Biochemist: The target is a DUF4160 domain-containing protein from Bacteroidales.

Target sequence: MPKIFEYFGFIFYFFSNEHEPIHVHVIHGGKESIFDLIMMDGELVEIHVREKKGAEPLPEKDKRTAEEFIRKYHKNIIDKWVKFFVLKQSVRSTNIKKKL

Starting minibinder: QLPLRLARKYTRLFKQAVKVYKKLMPKKKANARALETKFASYKKEGDLDSMFKFVGEVIDLNIRIAEEQLAAGAGGETAAALKKAEELKKELNN

A model of the two together, with the target as the first chain:
Amino acid sequence: MPKIFEYFGFIFYFFSNEHEPIHVHVIHGGKESIFDLIMMDGELVEIHVREKKGAEPLPEKDKRTAEEFIRKYHKNIIDKWVKFFVLKQSVRSTNIKKKL
Amino acid sequence: QLPLRLARKYTRLFKQAVKVYKKLMPKKKANARALETKFASYKKEGDLDSMFKFVGEVIDLNIRIAEEQLAAGAGGETAAALKKAEELKKELNN
């Protein structure tokens, strides 16, 4: 379950590829939510937030920050997904130090 | 025109390569979506070199998956998928 990004205390990671859509888990302050990336024709058209069973959900402020991050970096997220799940290659966590 | 013909060729070959992937890996629908998404990005940018390289990567992946499944006892449907992937590789490099 690789960490793919870090951003001011937020951790973004892949859990599994068993289900559509492409999805990223986000942790901040010990809380966690799942972000589904709805892609059509190579474009991100929607982010759907769902909750992880057994985890306290991200507060709304943190969900908004995570969504903003995902919109900006969705192409990189897709690249890491293909590299890790499809091509079976390792991926590194990228630490983003620049504010959105 | 050559750039447009290449883009059409790579798009056709990519669609066939993803169809093979879906036959080999029917439970990995998010993976298939990710492949389609990545190729669509290259196509939108007109990045012929990346389109070519990525189609090749998917074809080579399909060959590797099919060979692994055959070694594990998979039947004639997997052998047909392997043969199709090898045909696509020849077409890509032609």

All structures and changes in binding here are computed predictions, unconfirmed by measurement.

The first trial is K38S. Binder Lys38, on helix 2, forms a salt bridge with target Asp79 and rests against Val82. Does serine cost us any binding?

Structural biologist: Yes, predicted binding drops, so the starting design remains the parent. Serine only grazes target Ile78, Asp79 and Val82. Binder Tyr42 picks up a hydrogen bond to target Asp79, but this apparently cannot replace lysine's charge and reach.

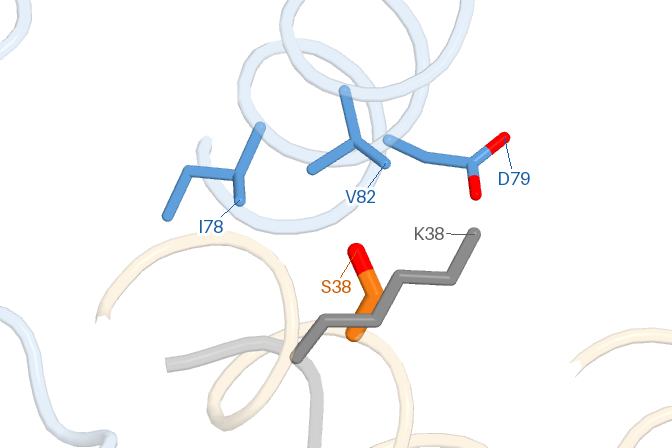
K38S beside target Ile78, Asp79 and Val82, with the old side chain gray, the new one orange and target residues blue. Only one of the repeated predictions is pictured each time, with dashes for its possible hydrogen bonds; some don't hold up in repeat predictions, and the text doesn't count them.

Biochemist: Binder Asn31, on helix 2, hydrogen-bonds to target Asn17 and Trp81 and touches Val86. Binder Lys27 and Glu57 skim target Glu18 and Leu87, respectively. Does K27N/N31Y/E57F tighten or loosen the modelled complex?

Structural biologist: It loosens it greatly, and no reliable binding arrangement is predicted. Tyrosine may be too bulky for asparagine's place, but the three substitutions cannot be judged separately.

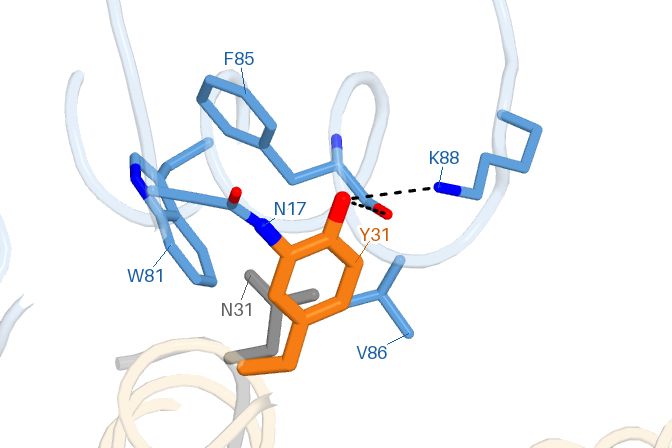
N31Y with target Asn17, Trp81 and Val86.

Biochemist: Binder Ala34, on helix 2, sits against target Ile22 and Trp81. Is A34M favourable or unfavourable for binding?

Structural biologist: Neither; it looks neutral in the model, and the parent stays. Methionine meets the same two hydrophobic partners, while binder Asn31 loses its hydrogen bond to target Trp81. The extra length seems to add nothing.

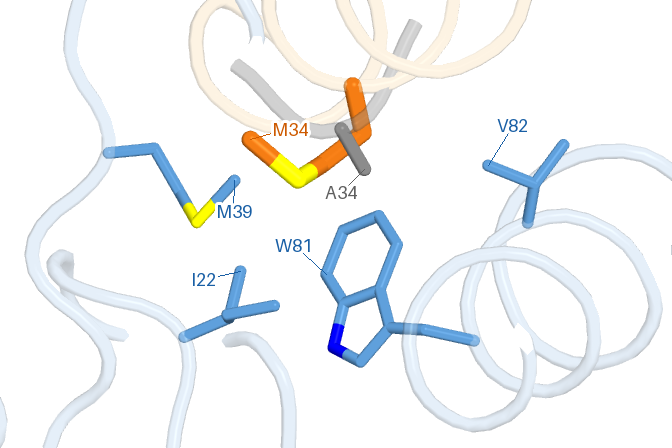
A34M with target Ile22, Met39, Trp81 and Val82.

Biochemist: True or false: A34V, at that same contact with target Ile22 and Trp81, would cost some binding.

Structural biologist: True, the predicted loss is large, and the binder's placement becomes uncertain. Valine branches right beside the backbone, so it may be unable to bend away from a close contact as methionine can.

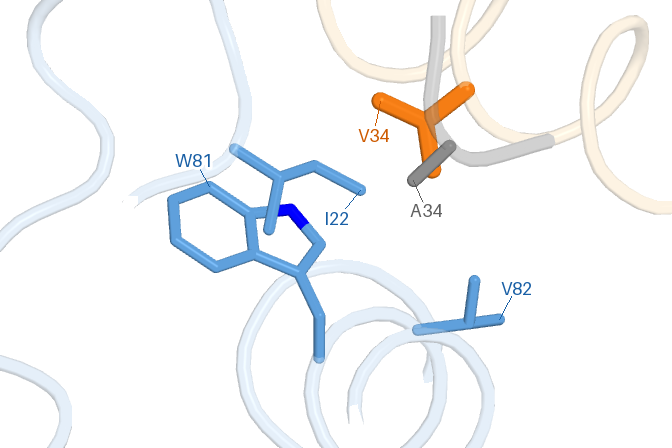
A34V with target Ile22, Trp81 and Val82.

Biochemist: The neighbouring binder residue, Leu35, leans on target Val86. Does L35W cost us anything?

Structural biologist: Yes, a great deal of predicted binding. There is no dependable structure to inspect, but the large indole ring probably overfills a space that accommodates leucine.

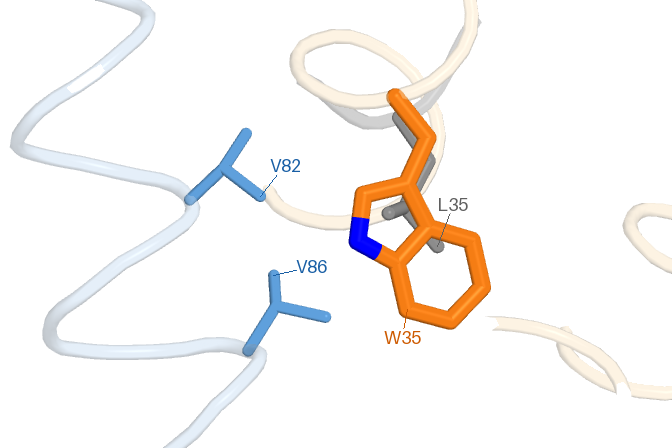
L35W with target Val82 and Val86.

Biochemist: Back to binder Lys38, which contacts target Asp79 and Val82. Does K38R tighten or loosen the modelled complex?

Structural biologist: It loosens it considerably in the prediction. Arginine keeps both the salt bridge and the packing, so the contacts do not explain the loss.

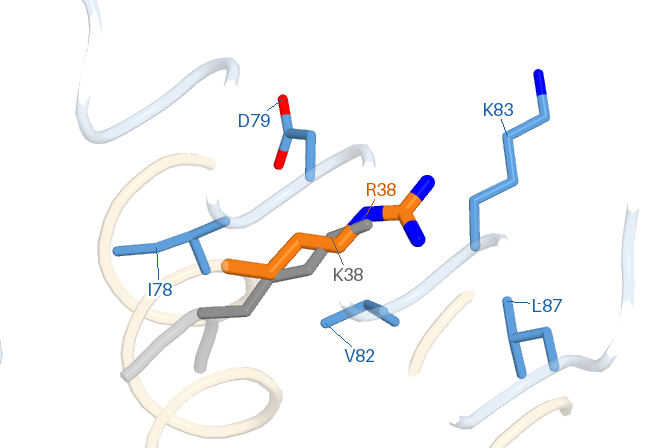
K38R with target Asp79, Val82 and Lys83.

Biochemist: Binder Tyr21, on helix 1, only brushes target Val86. State whether Y21V is favourable or unfavourable.

Structural biologist: Strongly unfavourable, by prediction, with no trustworthy complex. So faint a contact hardly accounts for that; the ring may also help hold the binder's helices in position.

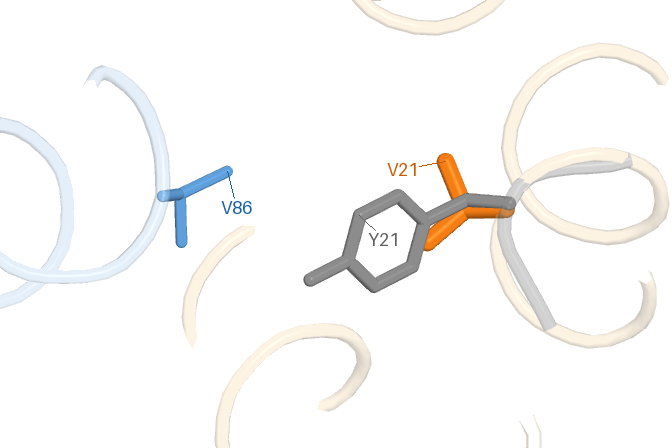
Y21V beside target Val86.

Biochemist: True or false: K38Y, replacing the binder lysine paired with target Asp79, would cost binding.

Structural biologist: True, computed binding falls sharply, and the binder cannot be placed with confidence. Tyrosine cannot form the salt bridge. Since serine and arginine also lose, the site seems to prefer lysine's combination of positive charge and a slender, flexible chain.

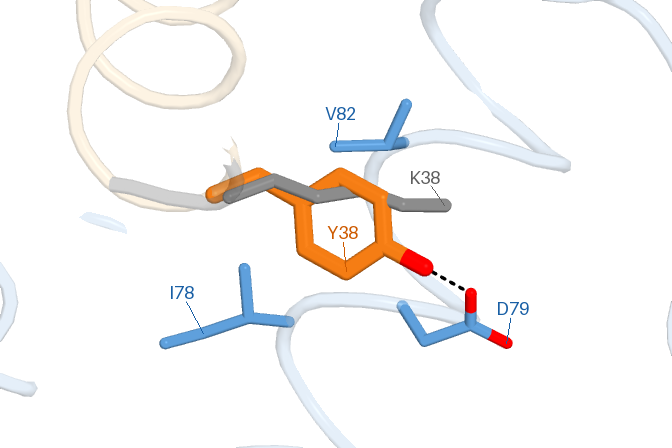
K38Y with target Ile78, Asp79 and Val82.

Biochemist: Lys28, in a binder loop, lightly touches target Asn17 and Glu18. Is there a cost to K28Q?

Structural biologist: Yes, a large predicted one. Removing a positive charge near target Glu18 could weaken electrostatic attraction, though the modelled complex is too uncertain to show this.

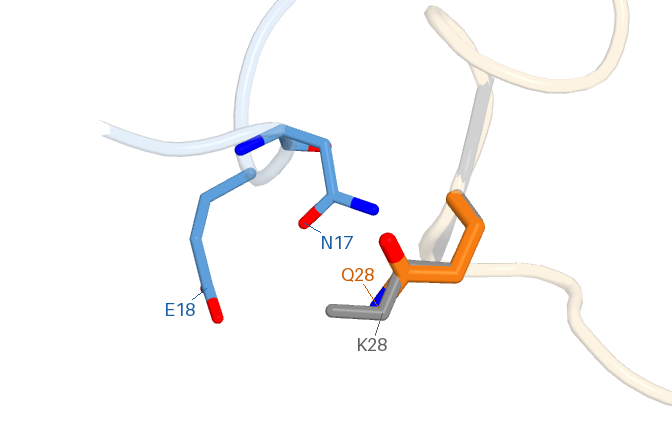
K28Q laid onto the parent's pose, beside target Asn17 and Glu18.

Biochemist: Binder Lys29, early in helix 2, lies against target Glu20. Does K29R tighten or loosen the complex?

Structural biologist: Neither; modelled binding is about the same, and lysine stays. Arginine makes the same contact, suggesting that either long, positive side chain serves here.

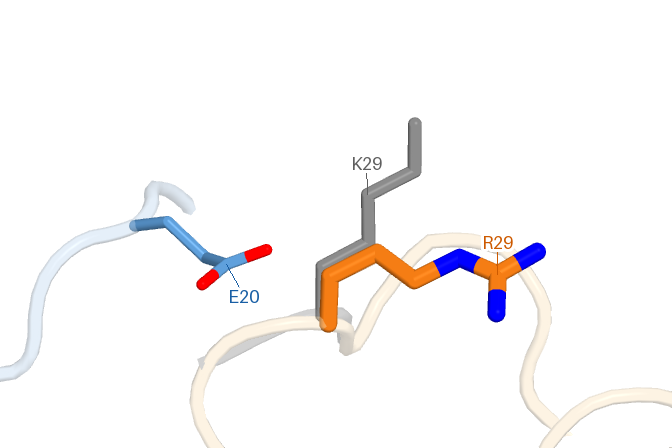
K29R beside target Glu20.

Biochemist: Binder Asn31 hydrogen-bonds to target Asn17 and Trp81 and touches Val86. Is N31D favourable or unfavourable?

Structural biologist: Favourable, by a wide predicted margin, and this becomes the parent. Aspartate keeps those contacts and adds packing against target Asn17, while binder Arg33 reaches target Ile22. A carboxylate of nearly the same shape as the amide may accept stronger hydrogen bonds without needing more room.

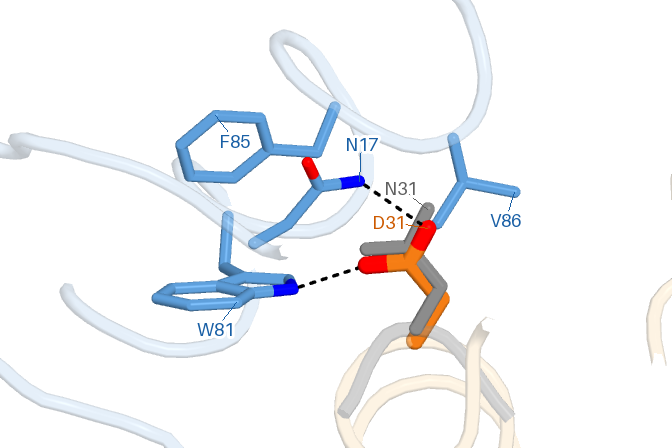
N31D with target Asn17, Trp81, Phe85 and Val86.

Biochemist: With binder Asp31 in place, Ala34 still faces target Ile22 and Trp81. True or false: A34V would cost this parent binding.

Structural biologist: True, much of the predicted binding goes. Valine touches both partners, but binder Lys28, Lys29 and Ala30 lose contacts with target Glu18, Glu20 and Trp81, respectively. The branch probably nudges that end of the helix away.

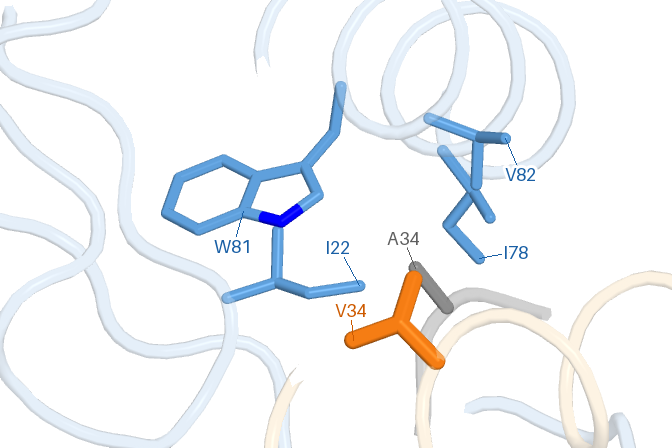
A34V with target Ile22, Ile78, Trp81 and Val82.

Biochemist: Farther along helix 2, binder Ser41 just reaches target Lys75. Does S41I cost us anything?

Structural biologist: No, it gains predicted binding and is carried forward. Isoleucine settles against target Met39, Gly42, Lys75 and Ile78. Covering this largely nonpolar patch apparently outweighs losses elsewhere, including the salt bridge from binder Lys28 to target Glu18.

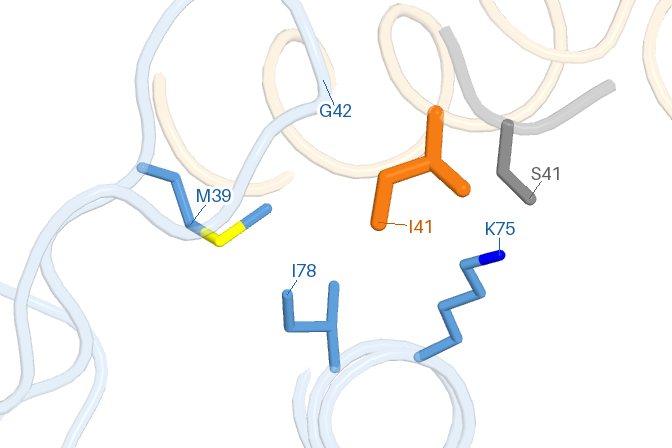
S41I with target Met39, Gly42, Lys75 and Ile78.

Biochemist: One turn back, binder Thr37 contacts target Met39 and Ile78. Does T37A tighten or loosen the complex?

Structural biologist: Neither; computed binding hardly moves, so the parent keeps threonine. Alanine touches the same pair, which suggests that the hydroxyl is dispensable.

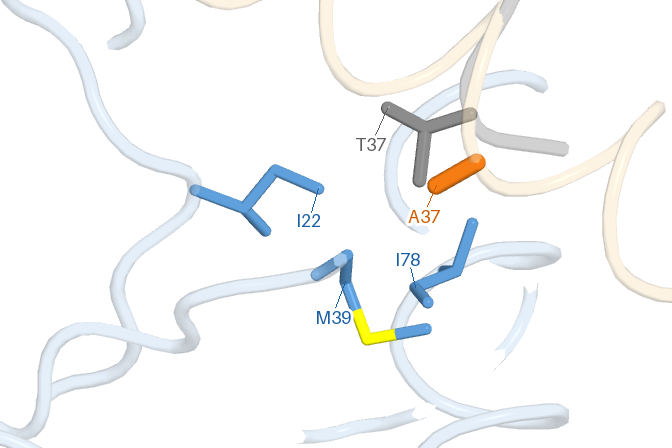
T37A with target Ile22, Met39 and Ile78.

Biochemist: T37A/V55T/L61A combines that substitution with two on binder helix 3, where Val55 has no consistent target partner and Leu61 rests on target Leu87. Favourable or unfavourable?

Structural biologist: Favourable in the prediction, and all three enter the parent. Binder Ala37 keeps threonine's partners, Thr55 still has none, and Ala61 only skims target Val86 and Leu87. Binder Tyr21 now packs against target Val86, and binder Lys28 regains its bridge to target Glu18. The binder may be seated slightly differently. Since T37A alone is neutral, the helix 3 substitutions probably contribute, but neither is isolated.

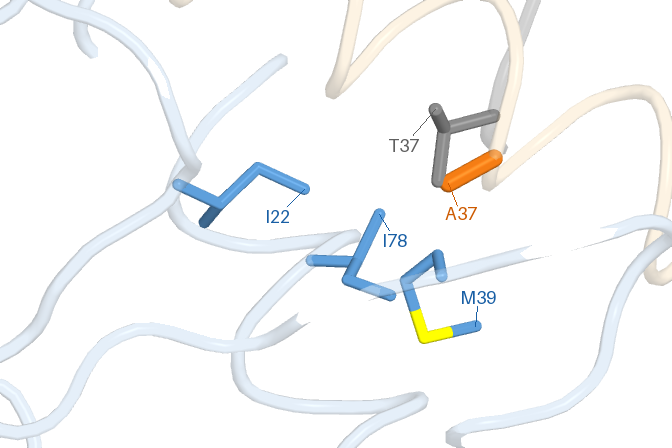
T37A, from the combined trial, with target Ile22, Met39 and Ile78.

Biochemist: Binder Asp31 bonds to target Asn17 and Trp81, binder Arg33 pairs with target Glu20, and binder Ala37 touches target Met39 and Ile78. True or false: D31N/R33Y/A37S would cost binding.

Structural biologist: False; predicted binding is retained, and the parent is unchanged. Binder Asn31 lacks the hydrogen bond to target Asn17, and binder Ser37 keeps only target Met39. Binder Tyr33 gives up the salt bridge but spreads over target Glu20, Pro21, Ile22 and Met39, hydrogen-bonding to that methionine's backbone. Gains and losses may cancel.

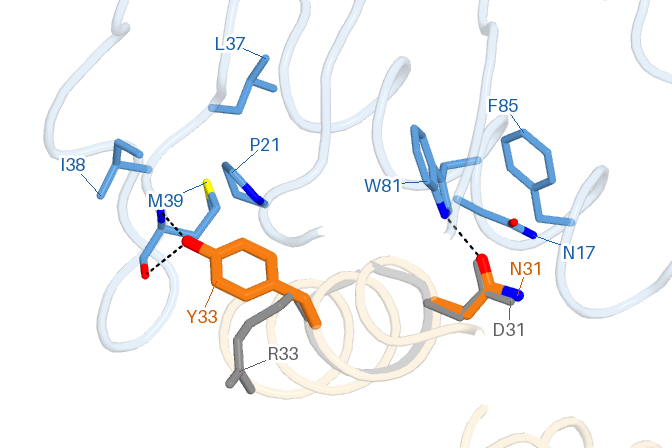
D31N/R33Y with target Asn17, Pro21, Met39 and Trp81.

Biochemist: Binder Ala30 nestles against target Asn17 and Trp81, sharing a backbone hydrogen bond with the former. Does A30N tighten or loosen the complex?

Structural biologist: It loosens the modelled complex. Asparagine bonds to the backbone of target His19, Glu20 and Pro21, but binder residues 29 and 30 both lose their backbone bonds to target Asn17. That original pairing seems to be worth more.

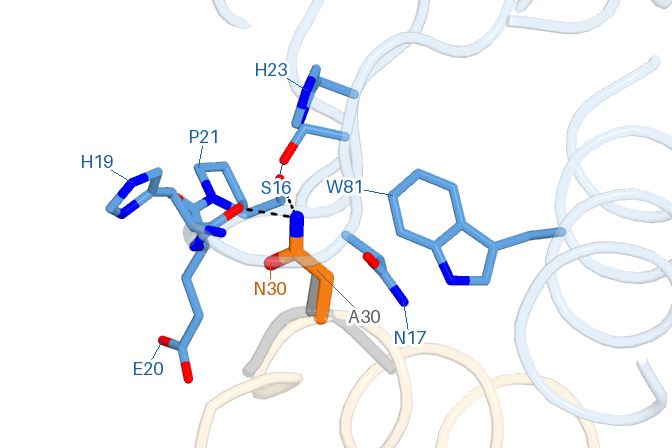
A30N with target Asn17, His19, Glu20, Pro21 and Trp81.

Biochemist: And A30S, at the same contact with target Asn17 and Trp81: favourable or unfavourable?

Structural biologist: Neither; it is predicted to be neutral, so alanine stays. Serine appears small enough to preserve the backbone pairing, though its added bonds to the backbone of target Asn17 and His19 bring no evident benefit.

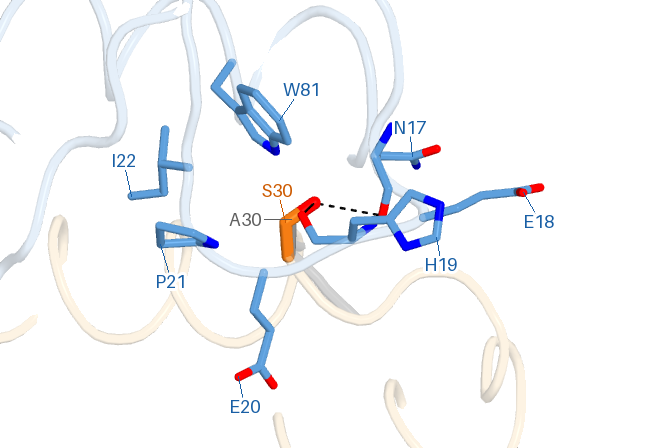
A30S with target Asn17, His19 and Trp81.

Biochemist: In this parent, binder Ala34 still meets target Ile22 and Trp81. True or false: A34M would cost binding.

Structural biologist: True, and the computed loss is large. Methionine also reaches target Ile78, but binder Arg33 and Ile41 lose their packing against target Glu20 and Met39, respectively. The same substitution is neutral in the starting design, so this interface may have less freedom to absorb the bulk.

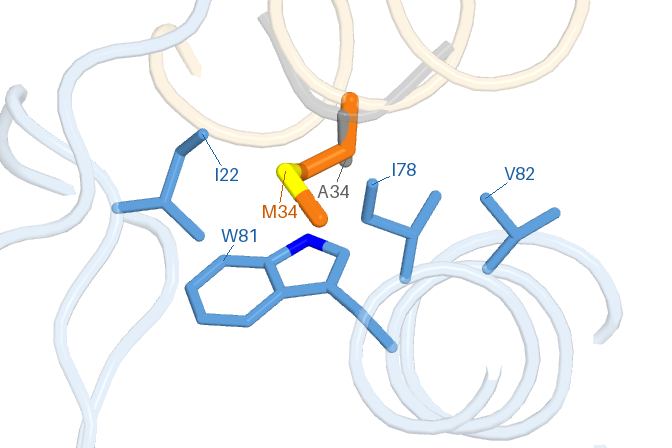
A34M with target Ile22, Ile78, Trp81 and Val82.

Biochemist: Which design ranks best overall?

Structural biologist: The one carrying N31D/T37A/S41I/V55T/L61A, which is predicted to bind far better than the start and has a confidently modelled interface.

Its sequence: QLPLRLARKYTRLFKQAVKVYKKLMPKKKADARALEAKFAIYKKEGDLDSMFKFTGEVIDANIRIAEEQLAAGAGGETAAALKKAEELKKELNN

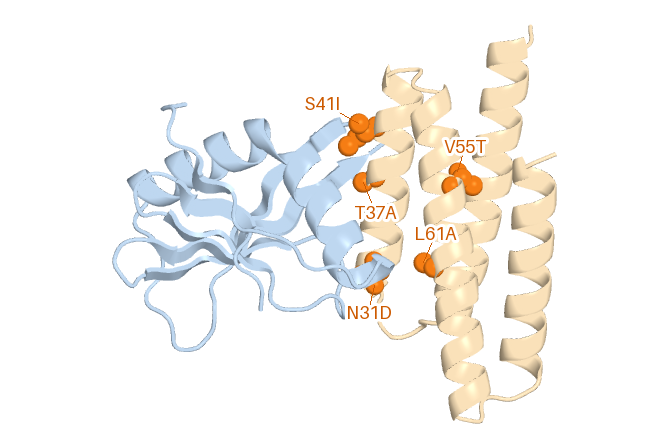
The whole final complex, target pale blue and binder pale orange, with side chains that differ from the start as orange spheres.

Biochemist: What does this target want from a binder?

Structural biologist: The predictions favour an interface carried by binder helix 2. The clearest gains come from aspartate at 31, hydrogen-bonded to target Asn17 and Trp81, and isoleucine at 41, covering the patch around target Met39. Small side chains suit the close approaches: alanine or serine at 30, alanine at 34, and alanine or threonine at 37.

Around these, the models favour binder Lys28 and Lys38 opposite target Glu18 and Asp79, and binder Tyr21 and Leu35 against target Val86. Binder position 29 accepts lysine or arginine.

They disfavour valine at binder positions 21 and 34, asparagine at 30, tryptophan at 35, glutamine at 28, and every replacement tried at 38, even arginine. Methionine at 34 is also best avoided, since its predicted fit depends on the rest of the binder.